Researcher: The target is the molybdopterin synthase sulfur carrier subunit from a Pseudomonadota bacterium.

Target sequence: MMGKVNVRFFANLKDLAGTDSLDFEIKDNMTVKEFVSKLLNELPALKAMMEQRRVFISINQEMAQNDDIIKDGDEIGLLPPFSGG

Starting binder: MSEEEEKKRLEYLKEKLEEDPEEGIDKIIDFALEEGKIKSEALAEKVRKLVFSFDFPEFANKAKNEPEYIEDYLEFFISIAKKRAKKEEENQ

Predicted starting complex, target first:
Amino acid sequence: MMGKVNVRFFANLKDLAGTDSLDFEIKDNMTVKEFVSKLLNELPALKAMMEQRRVFISINQEMAQNDDIIKDGDEIGLLPPFSGG
Amino acid sequence: MSEEEEKKRLEYLKEKLEEDPEEGIDKIIDFALEEGKIKSEALAEKVRKLVFSFDFPEFANKAKNEPEYIEDYLEFFISIAKKRAKKEEENQ
Repeated sequence: MMGKVNVRFFANLKDLAGTDSLDFEIKDNMTVKEFVSKLLNELPALKAMMEQRRVFISINQEMAQNDDIIKDGDEIGLLPPFSGG
Repeated sequence: MSEEEEKKRLEYLKEKLEEDPEEGIDKIIDFALEEGKIKSEALAEKVRKLVFSFDFPEFANKAKNEPEYIEDYLEFFISIAKKRAKKEEENQ
């Protein structure tokens, strides 16, 4: 079964994604960790920023952990890692 | 605000973050209040608590090195703080 979330990109992730937000297809019982993997495969421009670093992720404006489950209709916020400065 | 005024503010914030990262973050939040990006002292306090609970030293360092993106970095925490404030109002 397929679902859809809205992904909001914060700060310079907007520049890398080329947009402030986009709709993204998800599968049932997809974890935050699995979502990130799928996102990076579909939007490889984000890999350099996100793959080796901690990214802050929210689900419906609540801070999320890697094992949290995302659901159809969720809003996913992505804030780039602070480290590296 | 003019381009020149914004540049002076960013230089001031960079200096503050170098001298005292905690005070620098407080000043950033003060400016957000003054500009109306944060609508109340109560919301500002929630934003501050969020910033200080999540990797504060690295946030301060990022704000110092890339001050032109300070508002974008805060936008994430402001949205979470607003959600929490709204939930509290609905539960009272």

Modeller: All structures and binding changes here are computed predictions rather than measurements.

Researcher: Does swapping the binder's F to K at position 59, E to R at 75 and F to Y at 77 undermine the starting design?

Modeller: Yes, predicted binding weakens. Originally, binder F59 and F77 rest against target F82, and binder E75 forms a salt bridge with target R8. The variant has no reliable pose, but arginine could repel R8, and more polar side chains may suit F82 poorly.

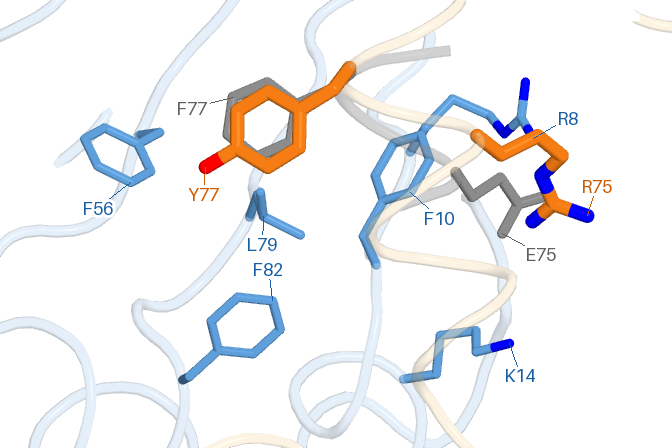
F to Y at 77 and E to R at 75 near target R8, L79 and F82, with old side chains gray, new ones orange and target residues blue. Here and below, any dashes link polar atoms that lie close in one sampled model; the text counts only contacts that most of the models share.

Researcher: Do E to D at position 58, E to P at 75 and K to A at 87 make the starting binder stickier?

Modeller: No, it is predicted to be less sticky, and its placement is uncertain. The swaps remove the charges that pair binder E75 with target R8 and binder K87 with target E62. Proline may also distort helix 5, which carries most of the interface.

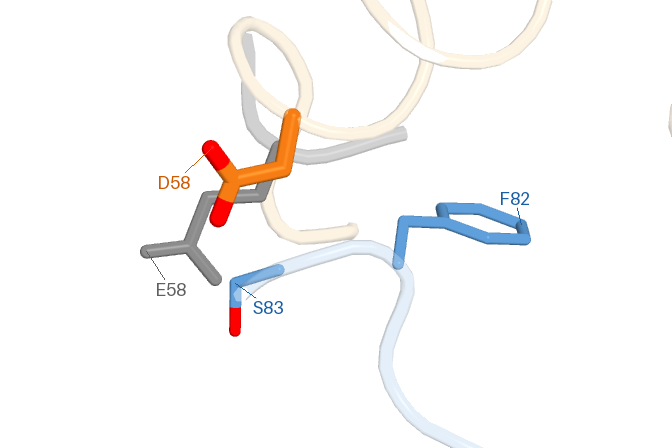
E to D at 58, beside target F82 and S83.

Researcher: Is affinity gained or lost with E to H at position 58, F to M at 59 and F to N at 76?

Modeller: It is predicted to fall relative to the start. Binder F76 normally sits against target F10, F56, S58, M63, G77 and L79, a largely nonpolar patch. Small, polar asparagine probably covers it poorly, though the new contacts are unresolved and the other swaps may contribute.

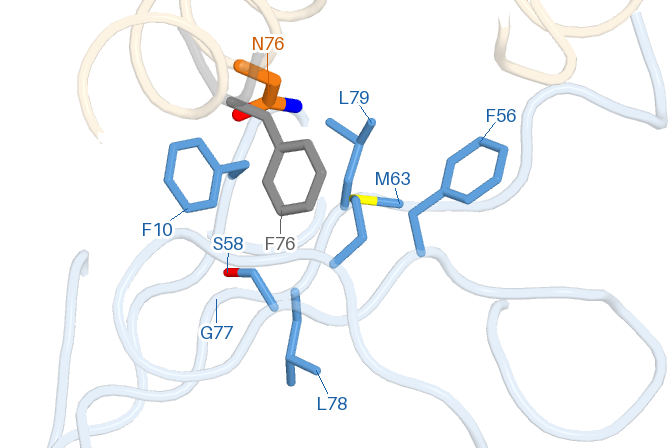
F to N at 76, overlaid on the earlier pose among target F10, F56, M63 and L79.

Researcher: Which binds more strongly, the start or a variant with F to L at position 54, E to Q at 75 and F to M at 76?

Modeller: The start, by prediction. The variant cannot be placed with confidence. It gives up the rings lying against target F56 and M63 and the charge facing target R8, and any of those losses could matter.

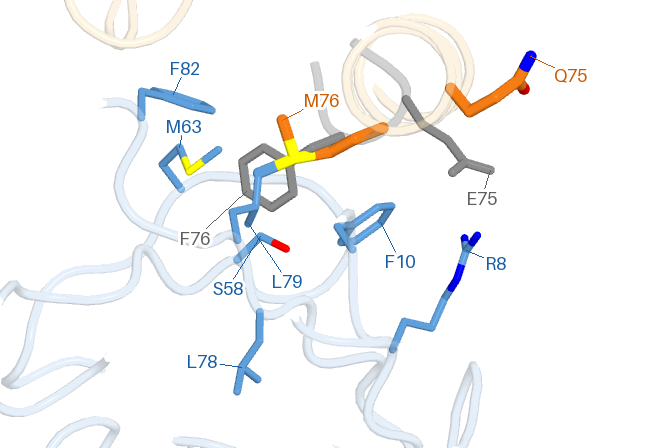
F to M at 76 and E to Q at 75, near target R8, F10 and M63.

Researcher: With E to K at position 58, K to S at 64 and N to Q at 65, is binding tightened or loosened?

Modeller: Seemingly neither, as modelled, so the start stays. Binder K58 touches target F82 as E58 did, though no longer target S83. Positions 64 and 65 make no lasting contact before or after. The charge reversal appears tolerated in this combination.

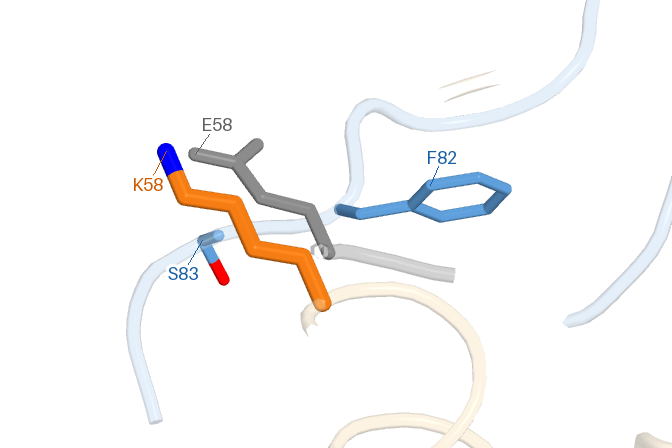
E to K at 58, beside target F82 and S83.

Researcher: Do N to Y at position 61, D to Y at 72 and F to Y at 76 undermine what the start does well?

Modeller: Yes, binding is predicted to weaken, and no clear pose emerges. Binder N61 has no regular contact to lose, but replacing binder D72 removes the charge that pairs with target K14. Tyrosine at 76 keeps the ring, yet its hydroxyl may sit poorly in the nonpolar patch around target F10 and L79.

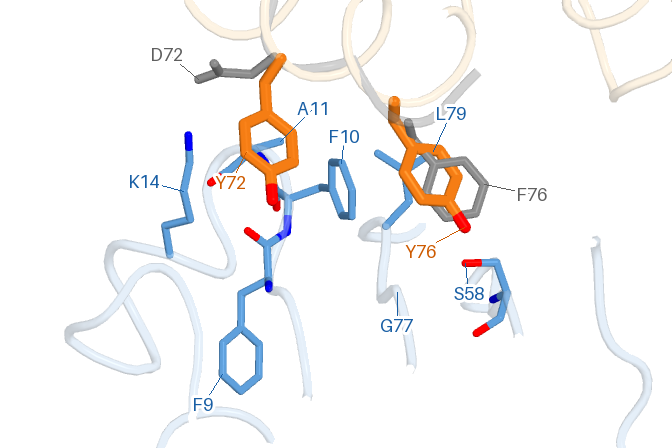
F to Y at 76 and D to Y at 72, overlaid on the earlier pose near target F10, A11, K14 and L79.

Researcher: Do E to K at position 58, K to T at 62 and Y to N at 69 make the starting binder stickier?

Modeller: Yes, it is predicted to be stickier, and all three swaps carry forward into the best design so far. Binder K62 only grazed target F82, whereas T62 hydrogen bonds to target S83, including its backbone. Binder Y69 brushed target D15, whereas N69 rests on target A11 and hydrogen bonds to N12. Binder E66 and D72 also gain hydrogen bonds, to target N12 and the A11 backbone respectively. Short polar side chains plausibly fit here better, though no swap is isolated.

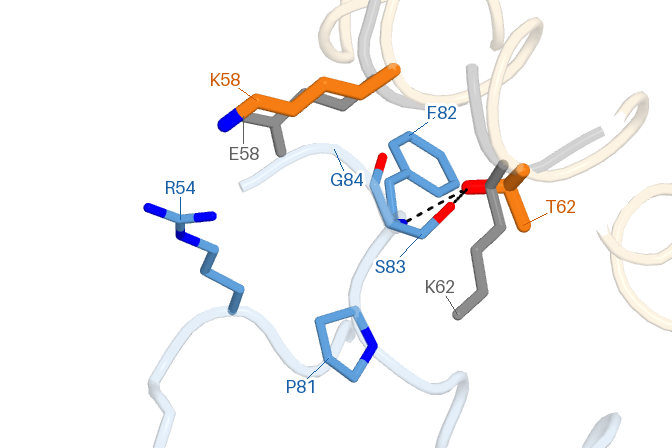
E to K at 58 and K to T at 62, near target F82, S83 and G84.

Researcher: Does that design gain or lose affinity with F to W at position 54, N to I at 69 and Y to F at 73?

Modeller: It loses a great deal of predicted affinity and has no dependable pose. Isoleucine cannot reproduce the side-chain hydrogen bond to target N12, and tryptophan may crowd target F56 and M63. Binder Y73, which lies against target A11, L79, P80 and F82, also loses its hydroxyl.

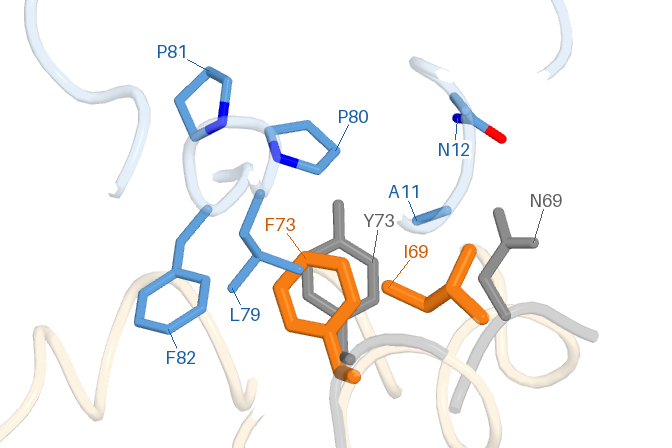
Y to F at 73 and N to I at 69, overlaid on the earlier pose near target A11, N12, P80 and F82.

Researcher: How does a variant with K to E at position 58, I to L at 70 and Y to F at 73 rank against the best design so far?

Modeller: The existing design is expected to bind more strongly, and the new contacts are uncertain. Both lysine and glutamate at binder position 58 have touched target F82, while binder I70 has no stable contact. Removing the binder's Y73 hydroxyl again accompanies a loss, suggesting a role without proving one.

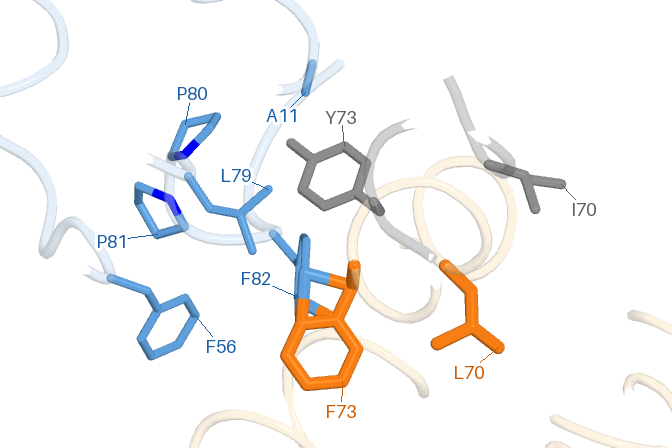
Y to F at 73 and I to L at 70, near target A11, L79, P80 and F82.

Researcher: With D to S at position 72, F to Y at 77 and K to H at 83, does binding tighten or loosen?

Modeller: It loosens in the prediction. In the best design so far, binder D72 pairs with target K14 and hydrogen bonds to the A11 backbone, while binder K83 reaches the backbone of target N60. Serine lacks the charge and histidine the reach, which may explain the loss, although no trustworthy pose emerges.

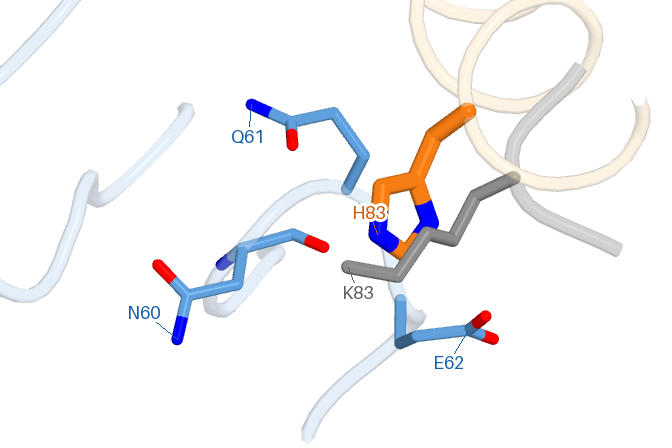
K to H at 83, beside target N60, Q61 and E62.

Researcher: Do F to I at position 54, F to L at 76 and K to S at 83 undermine the best design so far?

Modeller: Yes, predicted binding is far weaker, and the placement is unclear. Binder positions 54 and 76 stay hydrophobic, so greasiness alone may not satisfy the patch around target F56 and M63. Serine is also probably too short to reach target N60.

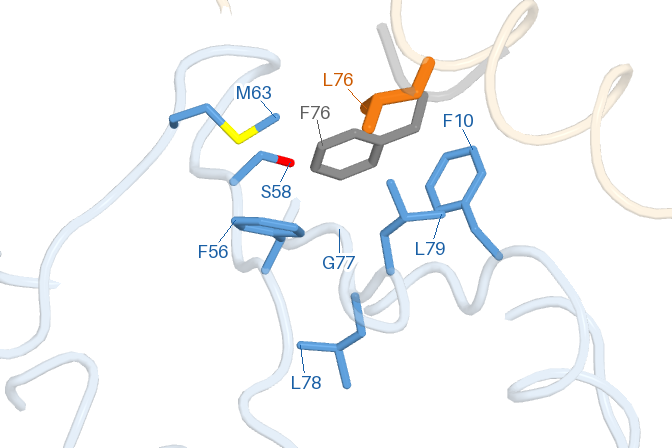
F to L at 76, among target F10, F56, M63 and L79.

Researcher: Is the binder stickier with F to Y at position 59, F to S at 76 and I to V at 80?

Modeller: No, it is computed to be much less sticky than the best design so far. Without a settled pose I can only infer that serine leaves the patch around target F10 and L79 uncovered, and that valine offers target Q61 and M63 less surface than binder I80 does.

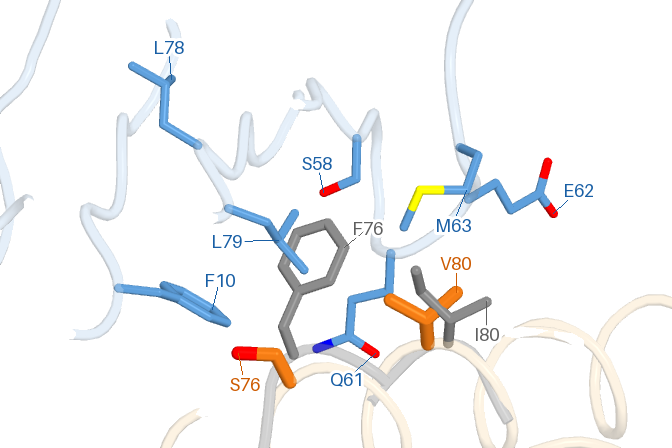
F to S at 76 and I to V at 80, near target F10, Q61, M63 and L79.

Researcher: Does affinity rise or fall with N to Q at position 61, T to L at 62 and F to I at 76?

Modeller: Predicted affinity falls far below that of the best design so far, and the pose is unresolved. Leucine lacks threonine's hydroxyl for bonding to target S83, and branched isoleucine may fit the target's strands less well than phenylalanine's flat, nonpolar ring.

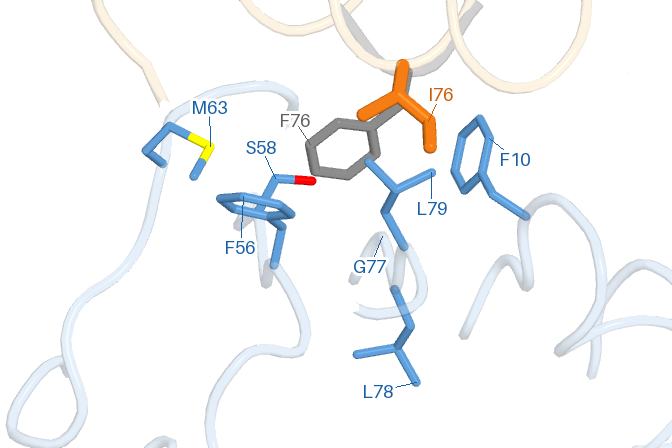
F to I at 76, overlaid on the earlier pose among target F10, F56, M63 and L79.

Researcher: Which binds more strongly, the best design so far or a variant with E to R at position 6 and F to A at 56?

Modeller: The variant is predicted to be far stronger and becomes the best design so far. The contacts do not explain this: neither binder position steadily touches the target before or after, and binder E66 even loses its hydrogen bond to target N12. An effect on the binder's own fold is possible.

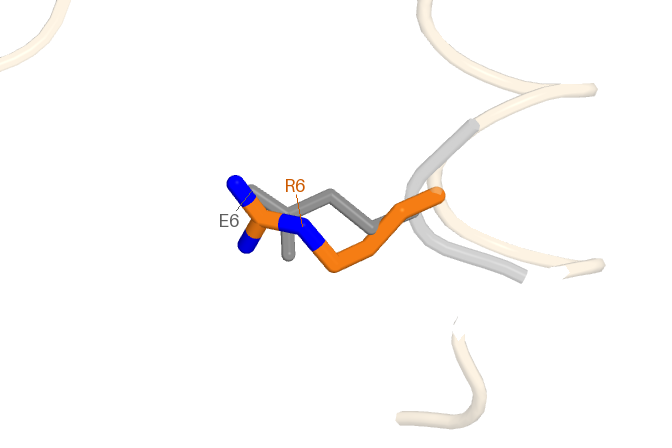
E to R at 6, with no target residue close enough to be drawn.

Researcher: With N to Q at position 61 and N to H at 69, is that design's binding tightened or loosened?

Modeller: Loosened, according to the prediction. Binder N61 hydrogen bonds to the backbone of target G84, whereas its replacement, glutamine, simply leans on target G85. Binder H69 touches target A11 and N12 but loses the hydrogen bond to N12. Asparagine may place its polar atoms better at either site.

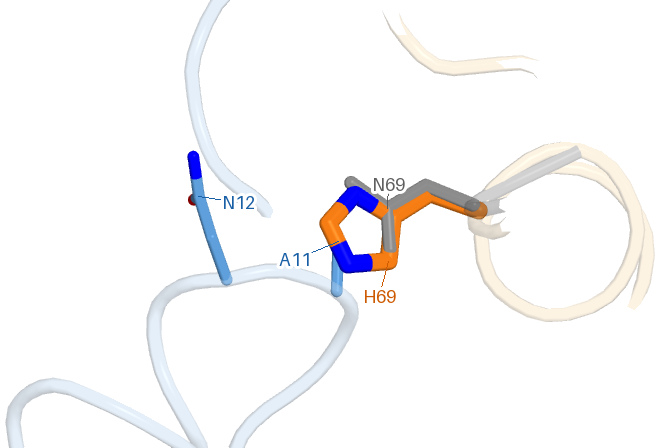
N to H at 69, beside target A11 and N12.

Researcher: Do F to L at position 54, N to Q at 65 and K to E at 82 undermine the best design so far?

Modeller: No, they are predicted to build on it, and all three carry forward. Binder L54 keeps contact with target F56 but leaves M63, binder Q65 now grazes target S83, and binder position 82 still makes no regular contact. Binder D55 newly meets target F82, which may help, but no single swap earns the credit. Leucine at 54 also appeared in a weaker variant, so that loss may reflect the accompanying swaps at 75 and 76.

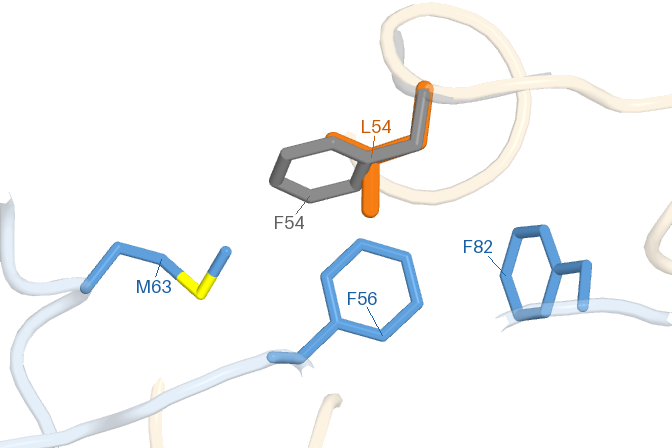
F to L at 54, near target F56, M63 and F82.

Researcher: Do K to N at position 49, N to Q at 61 and N to H at 69 make that new design stickier?

Modeller: No, it is less sticky as modelled. Binder position 49 has no persistent contact either way, and 61 only skims the target's tail. Binder H69 again touches target N12 without hydrogen bonding, a plausible cause, though it is never separated from the swap at 61.

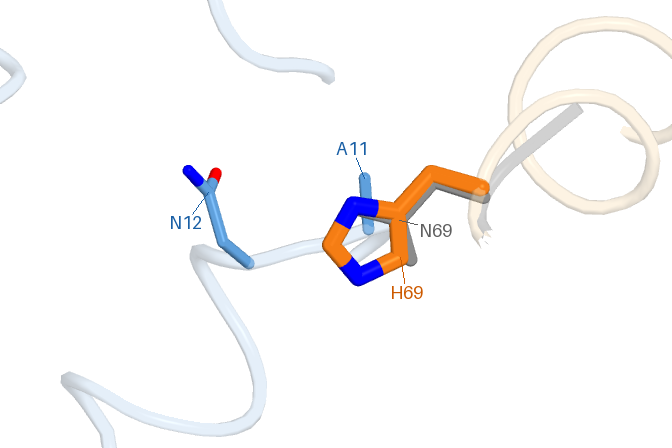
N to H at 69, next to target A11 and N12.

Researcher: Which design is best overall?

Modeller: The one combining E to R at position 6, F to L at 54, F to A at 56, E to K at 58, K to T at 62, N to Q at 65, Y to N at 69 and K to E at 82. It is predicted to bind far better than the start, with a confidently modelled interface.

Final sequence: MSEEERKKRLEYLKEKLEEDPEEGIDKIIDFALEEGKIKSEALAEKVRKLVFSLDAPKFANTAKQEPENIEDYLEFFISIAEKRAKKEEENQ

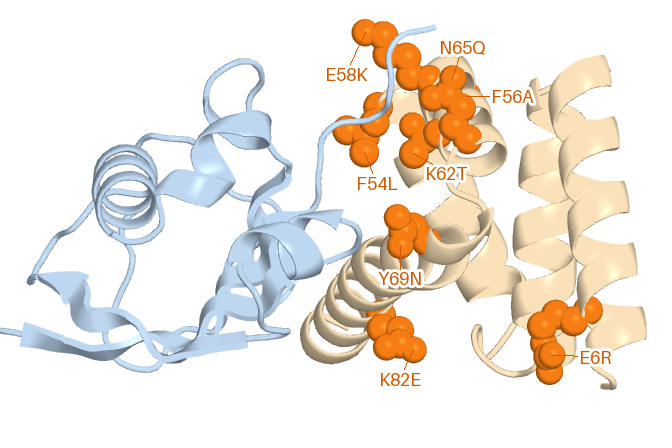
The whole final complex, with the target pale blue, the binder pale orange and side chains that differ from the start as orange spheres.

Researcher: What does this target want from a binder?

Modeller: The predictions favor a hydrophobic center, with binder F76 on the patch formed by target F10, F56, M63 and L79, flanked by binder L54 and I80. The binder's aromatic F59, Y73 and F77 gather around target F82.

Around that center, they favor short hydrogen-bonding side chains, binder T62 for target S83 and binder N69 for target N12, with the longer binder K83 reaching target N60. They also favor complementary charges: binder D72, E75 and K87 opposite target K14, R8 and E62 respectively.

They argue against replacing binder F76, N69 or E75, or removing the Y73 hydroxyl, although those swaps always come with others. They leave room for change at binder positions 54 and 58, and away from the interface, where binder R6 and A56 together bring a large predicted gain.